# Substitutions in an antibody Fv against a peptidylprolyl isomerase

The target was a eukaryotic peptidylprolyl isomerase: MKFTTLTVGALFLVAQVMAYDAPKELIIDVISKPENCKVVTKAGDKLSMHYTGTLHKNGEQFDSSLNRAGTFDFTFGIGQVIKGWDQGLVDMCAGEKRKLTIPAELGYGGRSMGAKLPANSALVFDVELIKINGKDYKDEL

Starting Fv, numbered sequentially along each chain: VH: QVQLVQSGAEVKKPGASVKVSCKAFGYTSTRSLIHWVRQAPGQGLEWVGWIEPSDGDTRYAQKFQGRVTMTRDTSISTAYMELSRLRSDDTAVYYCARLTFLSPFRFDSWGQGTMVTVSS VL: DIQMTQSPSSVSASVGDRVTIACQASQYIDDDLNWYQQRPGKAPQLLIYAAKRLFSGVPSRFSGSGSGTDFTLTINSLQPEDFATYYCQQDYTFPLTFGGGTKLEIK

A model of the two together, with the target as the first chain:
């Protein structure tokens, strides 16, 4: 008897591959950081960042600071940016790079920010922290 | 600091169109939206829509669909709102206001307002 | 659309008084609420964002509280420059909507 077991196994594998699964929680991936990191971000710090934002679902870019002169500057941890950034940039060194995977409710929620950014979009941000309070990692040395 | 400066007051007859300008001054390192909000005399604030100056993308409140057009000229850092087929109840001060993509949707910079009066 | 209801529509008060202004959303909006001050003949100016956070340069006599659907702006020890109209605004979803305003008048 030769037969039925392989067919069932193939069907289960195909079904598992077909589903998009939006992230349910913030995921923080540290891509690189300086070896001698003595100063990290805390709430109230003024941060200078580079970023590229893409949709989690299809990888399409909706925004990037790299297309403009200078960094994006803001005060961290006080609601000046989306919730996924205030939560995802904690304990970050100047010179550190991160990938943030942000569920929709920590991003723009049910708000469509134009055709490039549909409602209920999960986001991916590649970020690089350039300065904390005007100082880069070399100034810390 | 971004400063927004709007065009001067306009007096129009019913059925005409008006085009209000909003020029941005100052440095910005972030992608932003220019929102338009109006206020009829003695009344509250009403959102009209937004334009993203970098690519010209727009969104209008449903009340204004088909009558409003928002445009921009990036070479002079200026956004425009044009409202057609004016009625007497379009009489209002029209404000432009700035919101950045990464900020939670609050208006941190406002133009001085442009009074548009619609009378026969 | 999310309707924002402010109360009272107007209030008379004296310099030095404490004033509380209420704002209610027609559905849950988390802490996605902003407060604006508008002086006569001027554009609105941001006072408070994320329900309770003071915008840069706003005096500490202003405070905000609440979450969900019920929110409050409090002004402690009123000053002459505080006589203006105050608006709440939700930024939870589009369209962005404002309360009807509360006019604060000198008694």
């Amino acid at each position: 008897m030769k037969f039925t077991t392989l067919t069932v196994g193939a069907l289960f594998l195909v079904a598992q591959v077909m589903a998009y699964d939006a992230p349910k929680e913030l995921i923080i991936d540290v891509i690189s950081k300086p070896e001698n990191c003595k100063v990290v971000t805390k709430a109230g710090d003024k941060l200078s960042m580079h970023y590229t934002g893409t949709l989690h679902k299809n990888g399409e870019q909706f925004d990037s600071s790299l297309n403009r002169a200078g960094t994006f500057d803001f005060t961290f941890g006080i609601g000046q940016v989306i919730k996924g950034w205030d939560q995802g940039l904690v304990d970050m060194c100047a010179g550190e790079k991160r990938k943030l995977t942000i569920p929709a409710e920590l991003g723009y929620g049910g708000r469509s920010m134009g055709a490039k950014l549909p409602a209920n979009s999960a986001l991916v941000f590649d970020v690089e922290l350039i300065k904390i309070n005007g100082k880069d990692y070399k100034d810390e040395l | 600091q971004v400063q927004l400066v709007q065009s001067g007051a306009e007096v129009k007859k019913p059925g005409a169109s008006v085009k209000v300008s909003c020029k941005a001054f100052g440095y910005t390192s972030t992608r932003s939206l220019i929102h338009w909000v109006r206020q009829a005399p003695g009344q509250g604030l009403e959102w009209v829509g937004w334009i993203e100056p970098s690519d010209g993308d727009t969104r209008y409140a449903q009340k204004f669909q088909g009558r409003v057009t928002m445009t921009r000229d990036t070479s002079i850092s200026t956004a425009y709102m044009e409202l057609s087929r004016l009625r007497s109840d379009d009489t209002a001060v029209y404000y432009c206001a700035r919101l950045t993509f990464l900020s939670p949707f609050r208006f941190d910079s406002w133009g001085q307002g442009t009074m548009v009066t619609v009378s026969s | 659309d999310i309707q924002m209801t402010q109360s009272p529509s107007s209030v008379s008060a004296s310099v030095g008084d404490r004033v509380t202004i209420a704002c209610q959303a027609s559905q849950y909006i988390d802490d996605d609420l902003n407060w604006y001050q508008q002086r006569p003949g001027k554009a609105p100016q941001l006072l408070i964002y994320a329900a309770k956070r003071l915008f840069s340069g706003v005096p500490s006599r202003f405070s905000g509280s609440g979450s969900g659907t019920d929110f409050t702006l409090t002004i402690n020890s009123l000053q002459p420059e505080d006589f203006a109209t105050y608006y709440c605004q939700q930024d939870y979803t589009f369209p962005l909507t404002f309360g009807g305003g509360t006019k604060l008048e000198i008694k």

All structures and outcomes below were computed predictions, and none was measured in an experiment.

## Variant 1

Heavy-chain S29Y/F105W with light-chain R53L/Y92E was expected to hurt relative to the starting design, which remained the baseline. Originally, heavy-chain Ser29 hydrogen-bonded through its backbone to target Arg68, heavy-chain Phe105 lay against target Arg111, and light-chain Arg53 bonded to the backbone of target Ile78. The variant could not be placed reliably, so crowding by the larger rings was only a possible cause.

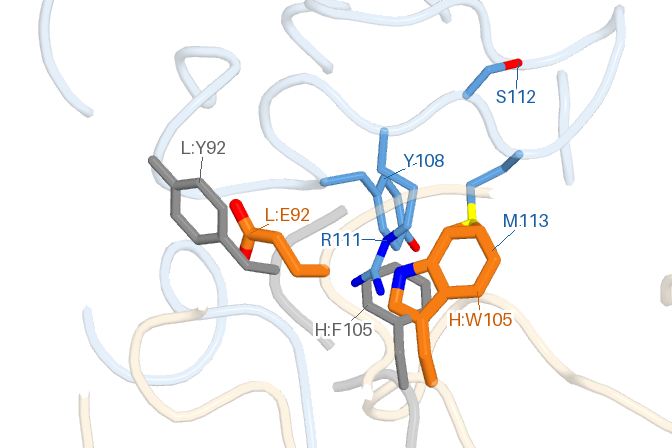
Heavy-chain F105W and light-chain Y92E near target Arg111 and Met113, with old side chains in gray, new ones in orange and target residues in blue. Throughout, dashed lines are the polar contacts of just the one model drawn; only those that persist from model to model count as bonds in the text.

## Variant 2

Heavy-chain T30E/F101V/L102Y/R106H was expected to hurt badly. In the baseline, heavy-chain Leu102 in CDR-H3 filled a pocket lined by target Tyr51, Phe72, Trp85 and Phe125, while neighboring Phe101 covered target Met113 and Leu117. No dependable binding geometry emerged for the variant. Tyrosine may have been too large and polar for the pocket, or valine too small to replace the ring.

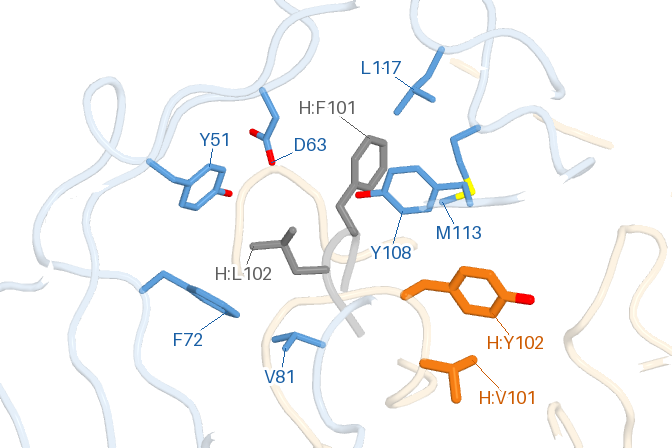
Heavy-chain L102Y/F101V overlaid on the baseline pose, with target Tyr51, Phe72 and Met113.

## Variant 3

Pairing heavy-chain D55E with light-chain R53Q was expected to help, and both were carried forward. Heavy-chain Glu55 in CDR-H2 kept the salt bridge to target Lys116 and also packed against it, plausibly thanks to its extra methylene. Light-chain Gln53 still touched target Ile78 but gave up arginine's hydrogen bond to that residue's backbone. Either substitution could have supplied the gain.

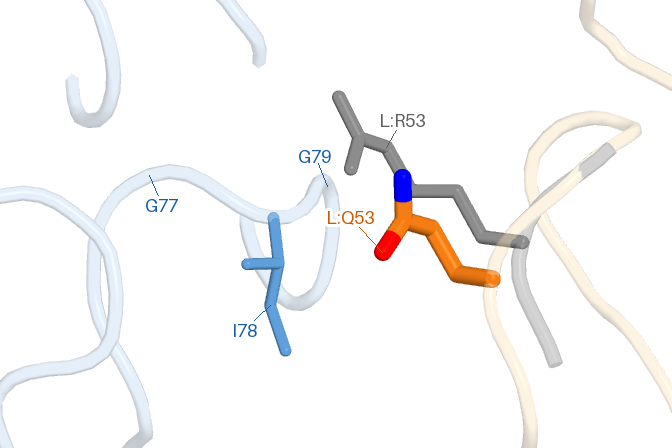
Light-chain R53Q beside target Gly77, Ile78 and Gly79.

## Variant 4

Heavy-chain R31H/L33F/E55D plus light-chain Y92L was expected to hurt. Heavy-chain His31 hydrogen-bonded to target Asp63, whereas arginine had reached the backbone of target Phe62. Heavy-chain Phe33 met target Met113 as leucine had, and returning to Asp55 removed the packing against target Lys116. Elsewhere, light-chain Asp30 and Asp32 lost their salt bridges to target Lys83, and new ones to target Arg111 apparently did not compensate.

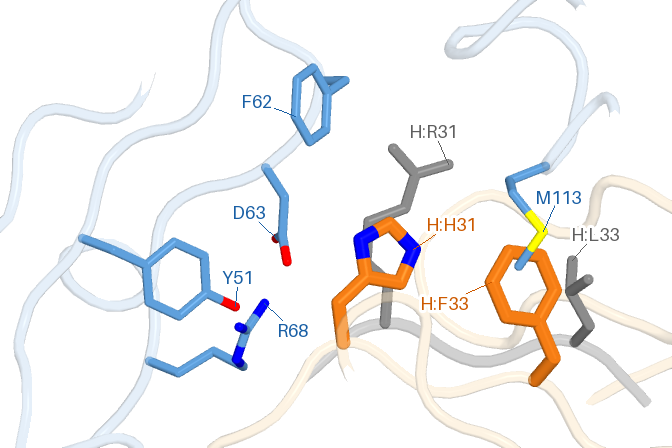
Heavy-chain R31H/L33F with target Phe62, Asp63, Arg68 and Met113.

## Variant 5

On its own, light-chain F94W was expected to help, and it joined the baseline. Like phenylalanine, the tryptophan in CDR-L3 rested against target Arg111, but it added a hydrogen bond to the backbone of target Ser112. Indole offers both a flat face and an NH donor, which probably explained the advantage.

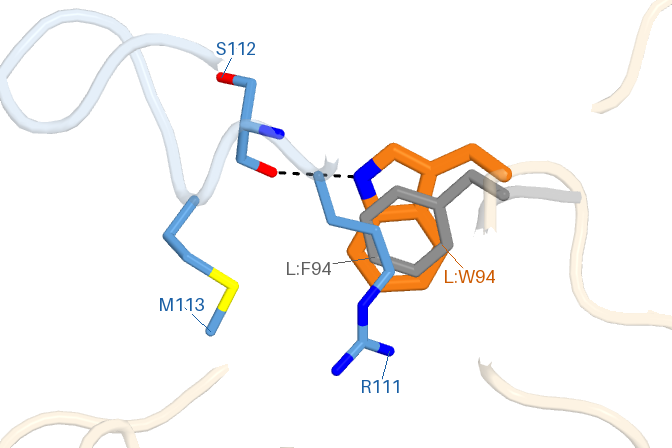
Light-chain F94W beside target Arg111, Ser112 and Met113.

## Variant 6

The expectation for heavy-chain R31N/P104E was that it would hurt. Heavy-chain Asn31 traded arginine's bond to the target Phe62 backbone for one to target Tyr108. Heavy-chain Pro104 had nestled against target Tyr108 and Met113, whereas glutamate only grazed target Gln80. Removing proline may have cost both nonpolar contact and CDR-H3 rigidity.

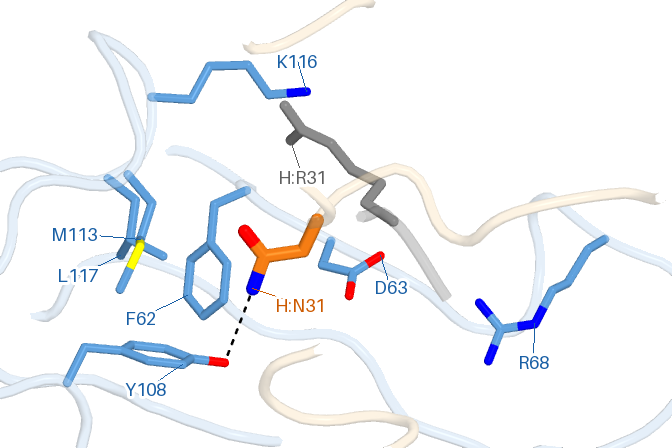
Heavy-chain R31N with target Phe62, Asp63 and Tyr108.

## Variant 7

Heavy-chain Y27E/D57V with light-chain D91E/W94F was expected to hurt severely. In the baseline, heavy-chain Tyr27 bonded to the target Thr71 backbone, while heavy-chain Asp57 and light-chain Asp91 and Trp94 lined the target loop from Arg111 to Gly114. Phenylalanine removed the indole donor again, but the variant's placement was too uncertain to apportion blame.

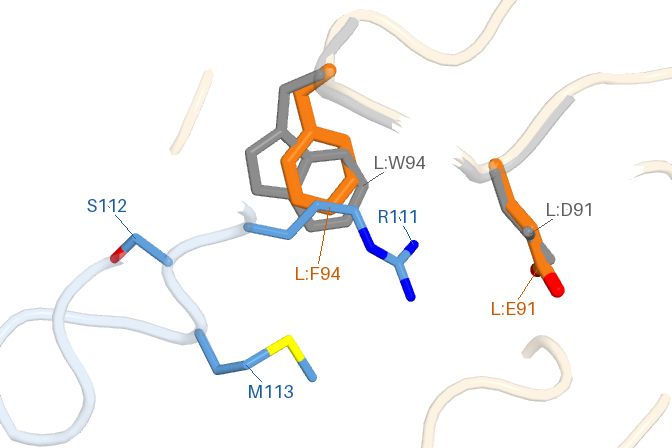
Light-chain W94F/D91E overlaid on the baseline pose, near target Arg111 and Ser112.

## Variant 8

Combining heavy-chain R31H/F101Y with light-chain W94F was expected to hurt a great deal. The Fv shifted, and heavy-chain Tyr101 lay against target Gln80, abandoning phenylalanine's contacts with target Tyr108 and Met113. Heavy-chain His31 and light-chain Phe94 lacked their predecessors' hydrogen bonds, and heavy-chain Leu102 lost touch with target Phe125. The added hydroxyl may have fitted poorly in a largely nonpolar site.

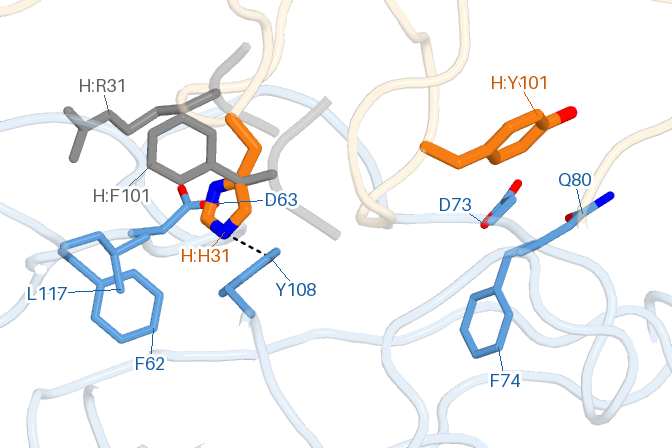
Heavy-chain R31H/F101Y with target Phe62, Asp63, Gln80 and Tyr108.

## Variant 9

Heavy-chain S29P/S54E with light-chain D30N was expected to help and became the baseline. Heavy-chain Ser54 had made no consistent contact, but glutamate formed a salt bridge with target Arg68. That pairing may have outweighed the losses: heavy-chain Pro29 gave up serine's hydrogen bonds to target Arg68 and Thr71, and neutral light-chain Asn30 dropped the salt bridge to target Lys83.

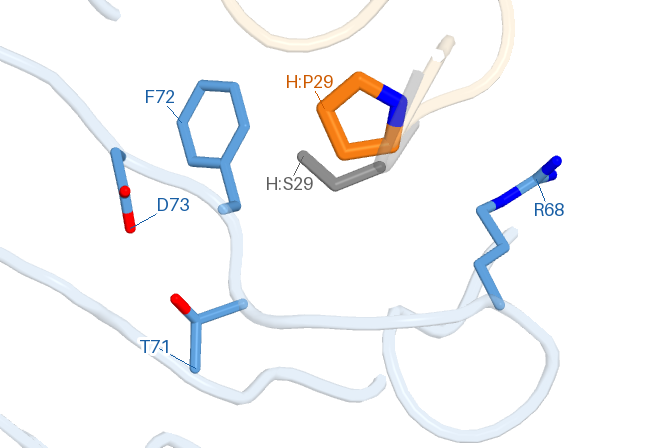
Heavy-chain S29P near target Arg68, Thr71 and Phe72.

## Variant 10

Heavy-chain R31K/L102P was expected to hurt considerably. Heavy-chain Lys31 preserved arginine's contacts with target Phe62 and Asp63. Heavy-chain Pro102 stayed in the aromatic pocket but no longer reached target Phe125, and nearby CDR-H3 backbone bonds to target Tyr108 and Arg111 disappeared. A shallower fit and a distorted loop were plausible causes, though proline was not tested alone.

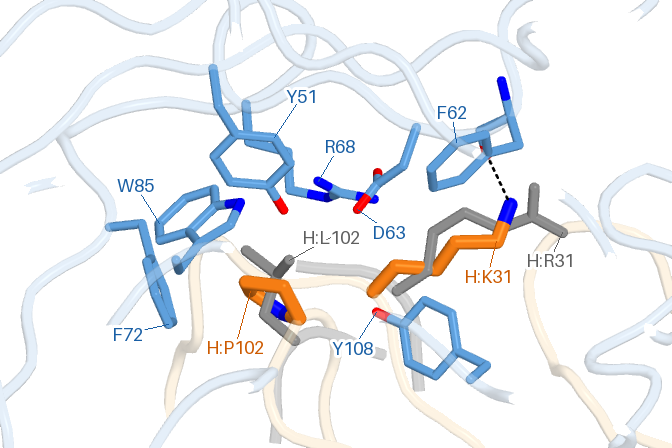
Heavy-chain L102P/R31K with target Tyr51, Asp63, Phe72 and Trp85.

## Variant 11

Together, heavy-chain F101H/L102F and light-chain W94S were expected to hurt greatly. The substitutions put a more polar ring where phenylalanine had met target Met113 and Leu117, enlarged the pocket-filling leucine, and removed the indole beside target Arg111. Any of these could have mattered, as the modelled complex was too uncertain to reveal new contacts.

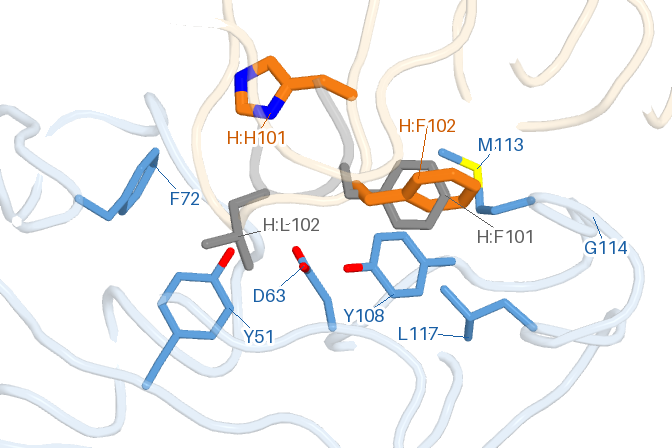
Heavy-chain L102F/F101H overlaid on the baseline pose, with target Tyr51, Phe72, Met113 and Leu117.

## Variant 12

The single substitution heavy-chain L33P was expected to hurt sharply. Leucine had packed against target Met113, which proline hardly reached. Heavy-chain Tyr27 and Thr30 also lost hydrogen bonds to target Ala69 and Tyr51, respectively, suggesting that proline's constrained backbone disturbed CDR-H1 more widely.

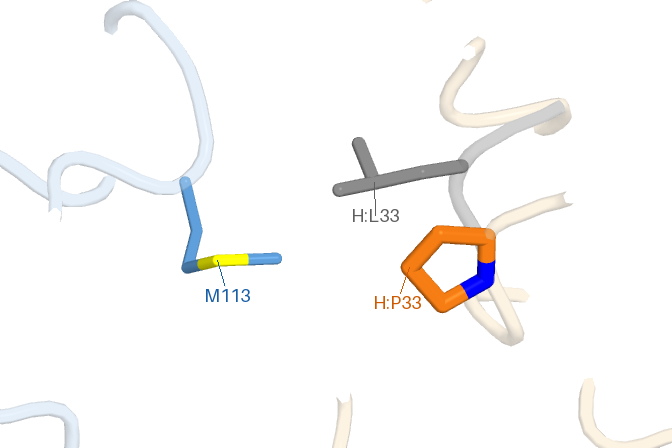
Heavy-chain L33P beside target Met113.

## Variant 13

Heavy-chain F105T was expected to make little difference and was not kept. Phenylalanine had leaned on target Val81 in this baseline, while threonine only brushed target Gly79. The ring's partner had varied between models, which suggested that it was not a firm anchor.

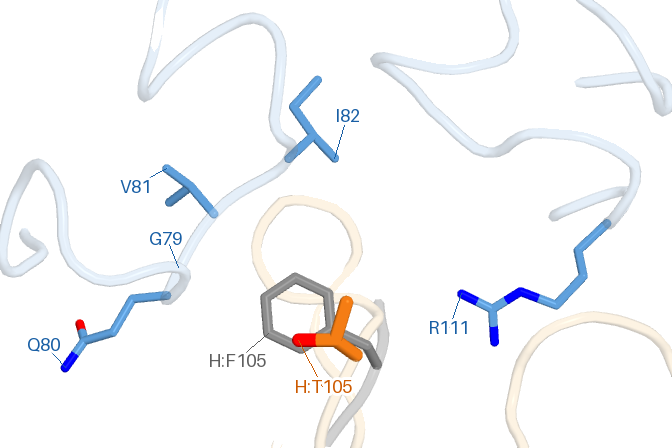
Heavy-chain F105T near target Gly79, Gln80 and Val81.

## Variant 14

Heavy-chain T30F/R31P/W50M/F101Y was expected to hurt badly. Heavy-chain Thr30 had sat against target Phe72, bonding to target Tyr51 and Asp63. In the shifted complex, heavy-chain Phe30 lay toward target Phe62 and Lys116, and heavy-chain Pro31 moved onto target Tyr108 and Met113. Heavy-chain Met50 lost tryptophan's contact with target Met113, and heavy-chain Tyr101 lacked the backbone bond to target Tyr108. Extra bulk at position 30 may have contributed to the displacement.

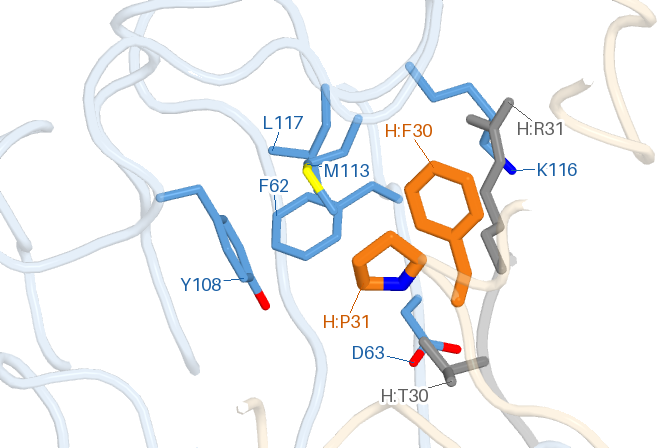
Heavy-chain T30F/R31P, with the old binder overlaid on the new pose, near target Phe62, Asp63, Tyr108 and Met113.

## Variant 15

Heavy-chain T30A/T100K with light-chain D91G/T93A was expected to help, so all four entered the baseline. Heavy-chain Ala30 kept the contact with target Phe72 without threonine's hydrogen bonds, and adjacent Arg31 gained a salt bridge to target Asp63, perhaps because alanine left more room. Light-chain Gly91 retained the backbone bond to target Arg111. Heavy-chain Lys100 and light-chain Ala93 made little or no contact, leaving their roles unexplained.

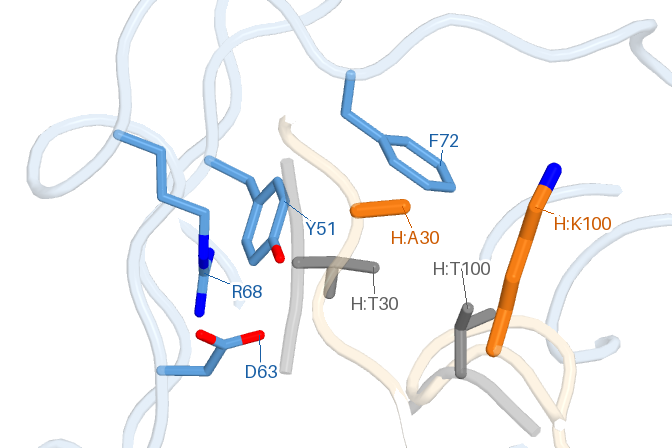
Heavy-chain T30A/T100K with target Tyr51, Asp63, Arg68 and Phe72.

## Variant 16

Light-chain W94M alone was expected to hurt severely. Methionine merely skimmed target Arg111 and Ser112, losing tryptophan's packing and hydrogen bond. A flexible hydrophobic chain apparently could not stand in for a broad ring with a donor.

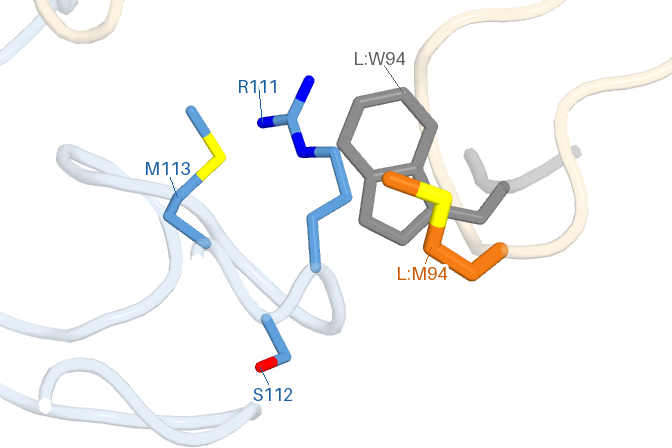
Light-chain W94M beside target Arg111, Ser112 and Met113.

## Variant 17

Heavy-chain L99S/R106I with light-chain D32E/Y92R was expected to help and was kept. Light-chain Glu32 formed a salt bridge with target Arg111, whereas aspartate had paired with target Lys83. Light-chain Arg92 paired with target Glu105, replacing a tyrosine that had scarcely met the target. Better charge matching was a plausible explanation. The substituted heavy-chain positions had little or no contact before or after, but may have adjusted CDR-H3, whose Leu102 gained packing against target Ile82.

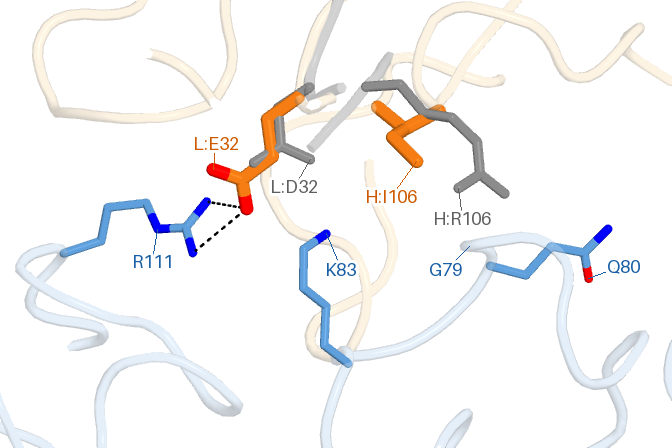
Light-chain D32E and heavy-chain R106I with target Gly79, Gln80, Lys83 and Arg111.

## The final design and what the predictions favored

Variant 17 was the best overall, with far better predicted binding than the start. It carried heavy-chain S29P/T30A/S54E/D55E/L99S/T100K/R106I and light-chain D30N/D32E/R53Q/D91G/Y92R/T93A/F94W.

Final Fv: VH: QVQLVQSGAEVKKPGASVKVSCKAFGYTPARSLIHWVRQAPGQGLEWVGWIEPEEGDTRYAQKFQGRVTMTRDTSISTAYMELSRLRSDDTAVYYCARSKFLSPFIFDSWGQGTMVTVSS VL: DIQMTQSPSSVSASVGDRVTIACQASQYINDELNWYQQRPGKAPQLLIYAAKQLFSGVPSRFSGSGSGTDFTLTINSLQPEDFATYYCQQGRAWPLTFGGGTKLEIK

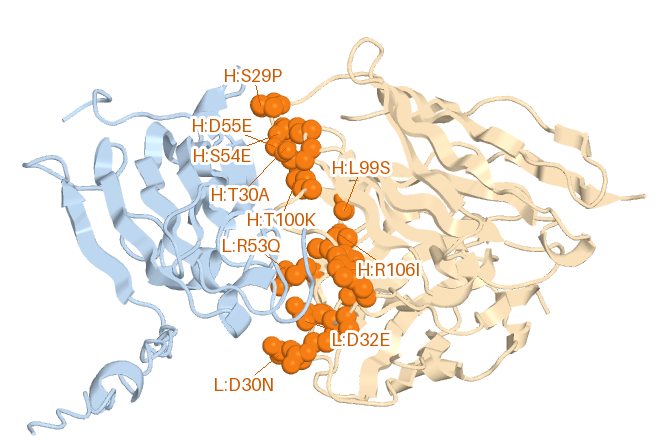
The whole final complex, with the target in pale blue, the binder in pale orange and side chains that differ from the start as orange spheres.

The predictions favored a hydrophobic center: heavy-chain Leu102 in the target's aromatic pocket, heavy-chain Phe101 and Pro104 against target Tyr108 and Met113, and heavy-chain Leu33 and Trp50 also covering that methionine. Single substitutions gave the clearest support to leucine over proline at heavy-chain position 33, and to tryptophan, with its ring and donor, at light-chain position 94. Heavy-chain position 105 tolerated a small polar residue.

Around that center, they favored complementary charges, although this evidence came from combined substitutions. Heavy-chain Arg31, Glu54 and Glu55 paired with target Asp63, Arg68 and Lys116, respectively, and light-chain Asp31, Glu32 and Arg92 with target Lys83, Arg111 and Glu105.

The predictions argued against replacing light-chain Trp94 or putting proline at heavy-chain position 33. They also favored leaving heavy-chain Arg31, Phe101 and Leu102 in place: none was changed alone, but every variant that altered one was expected to hurt.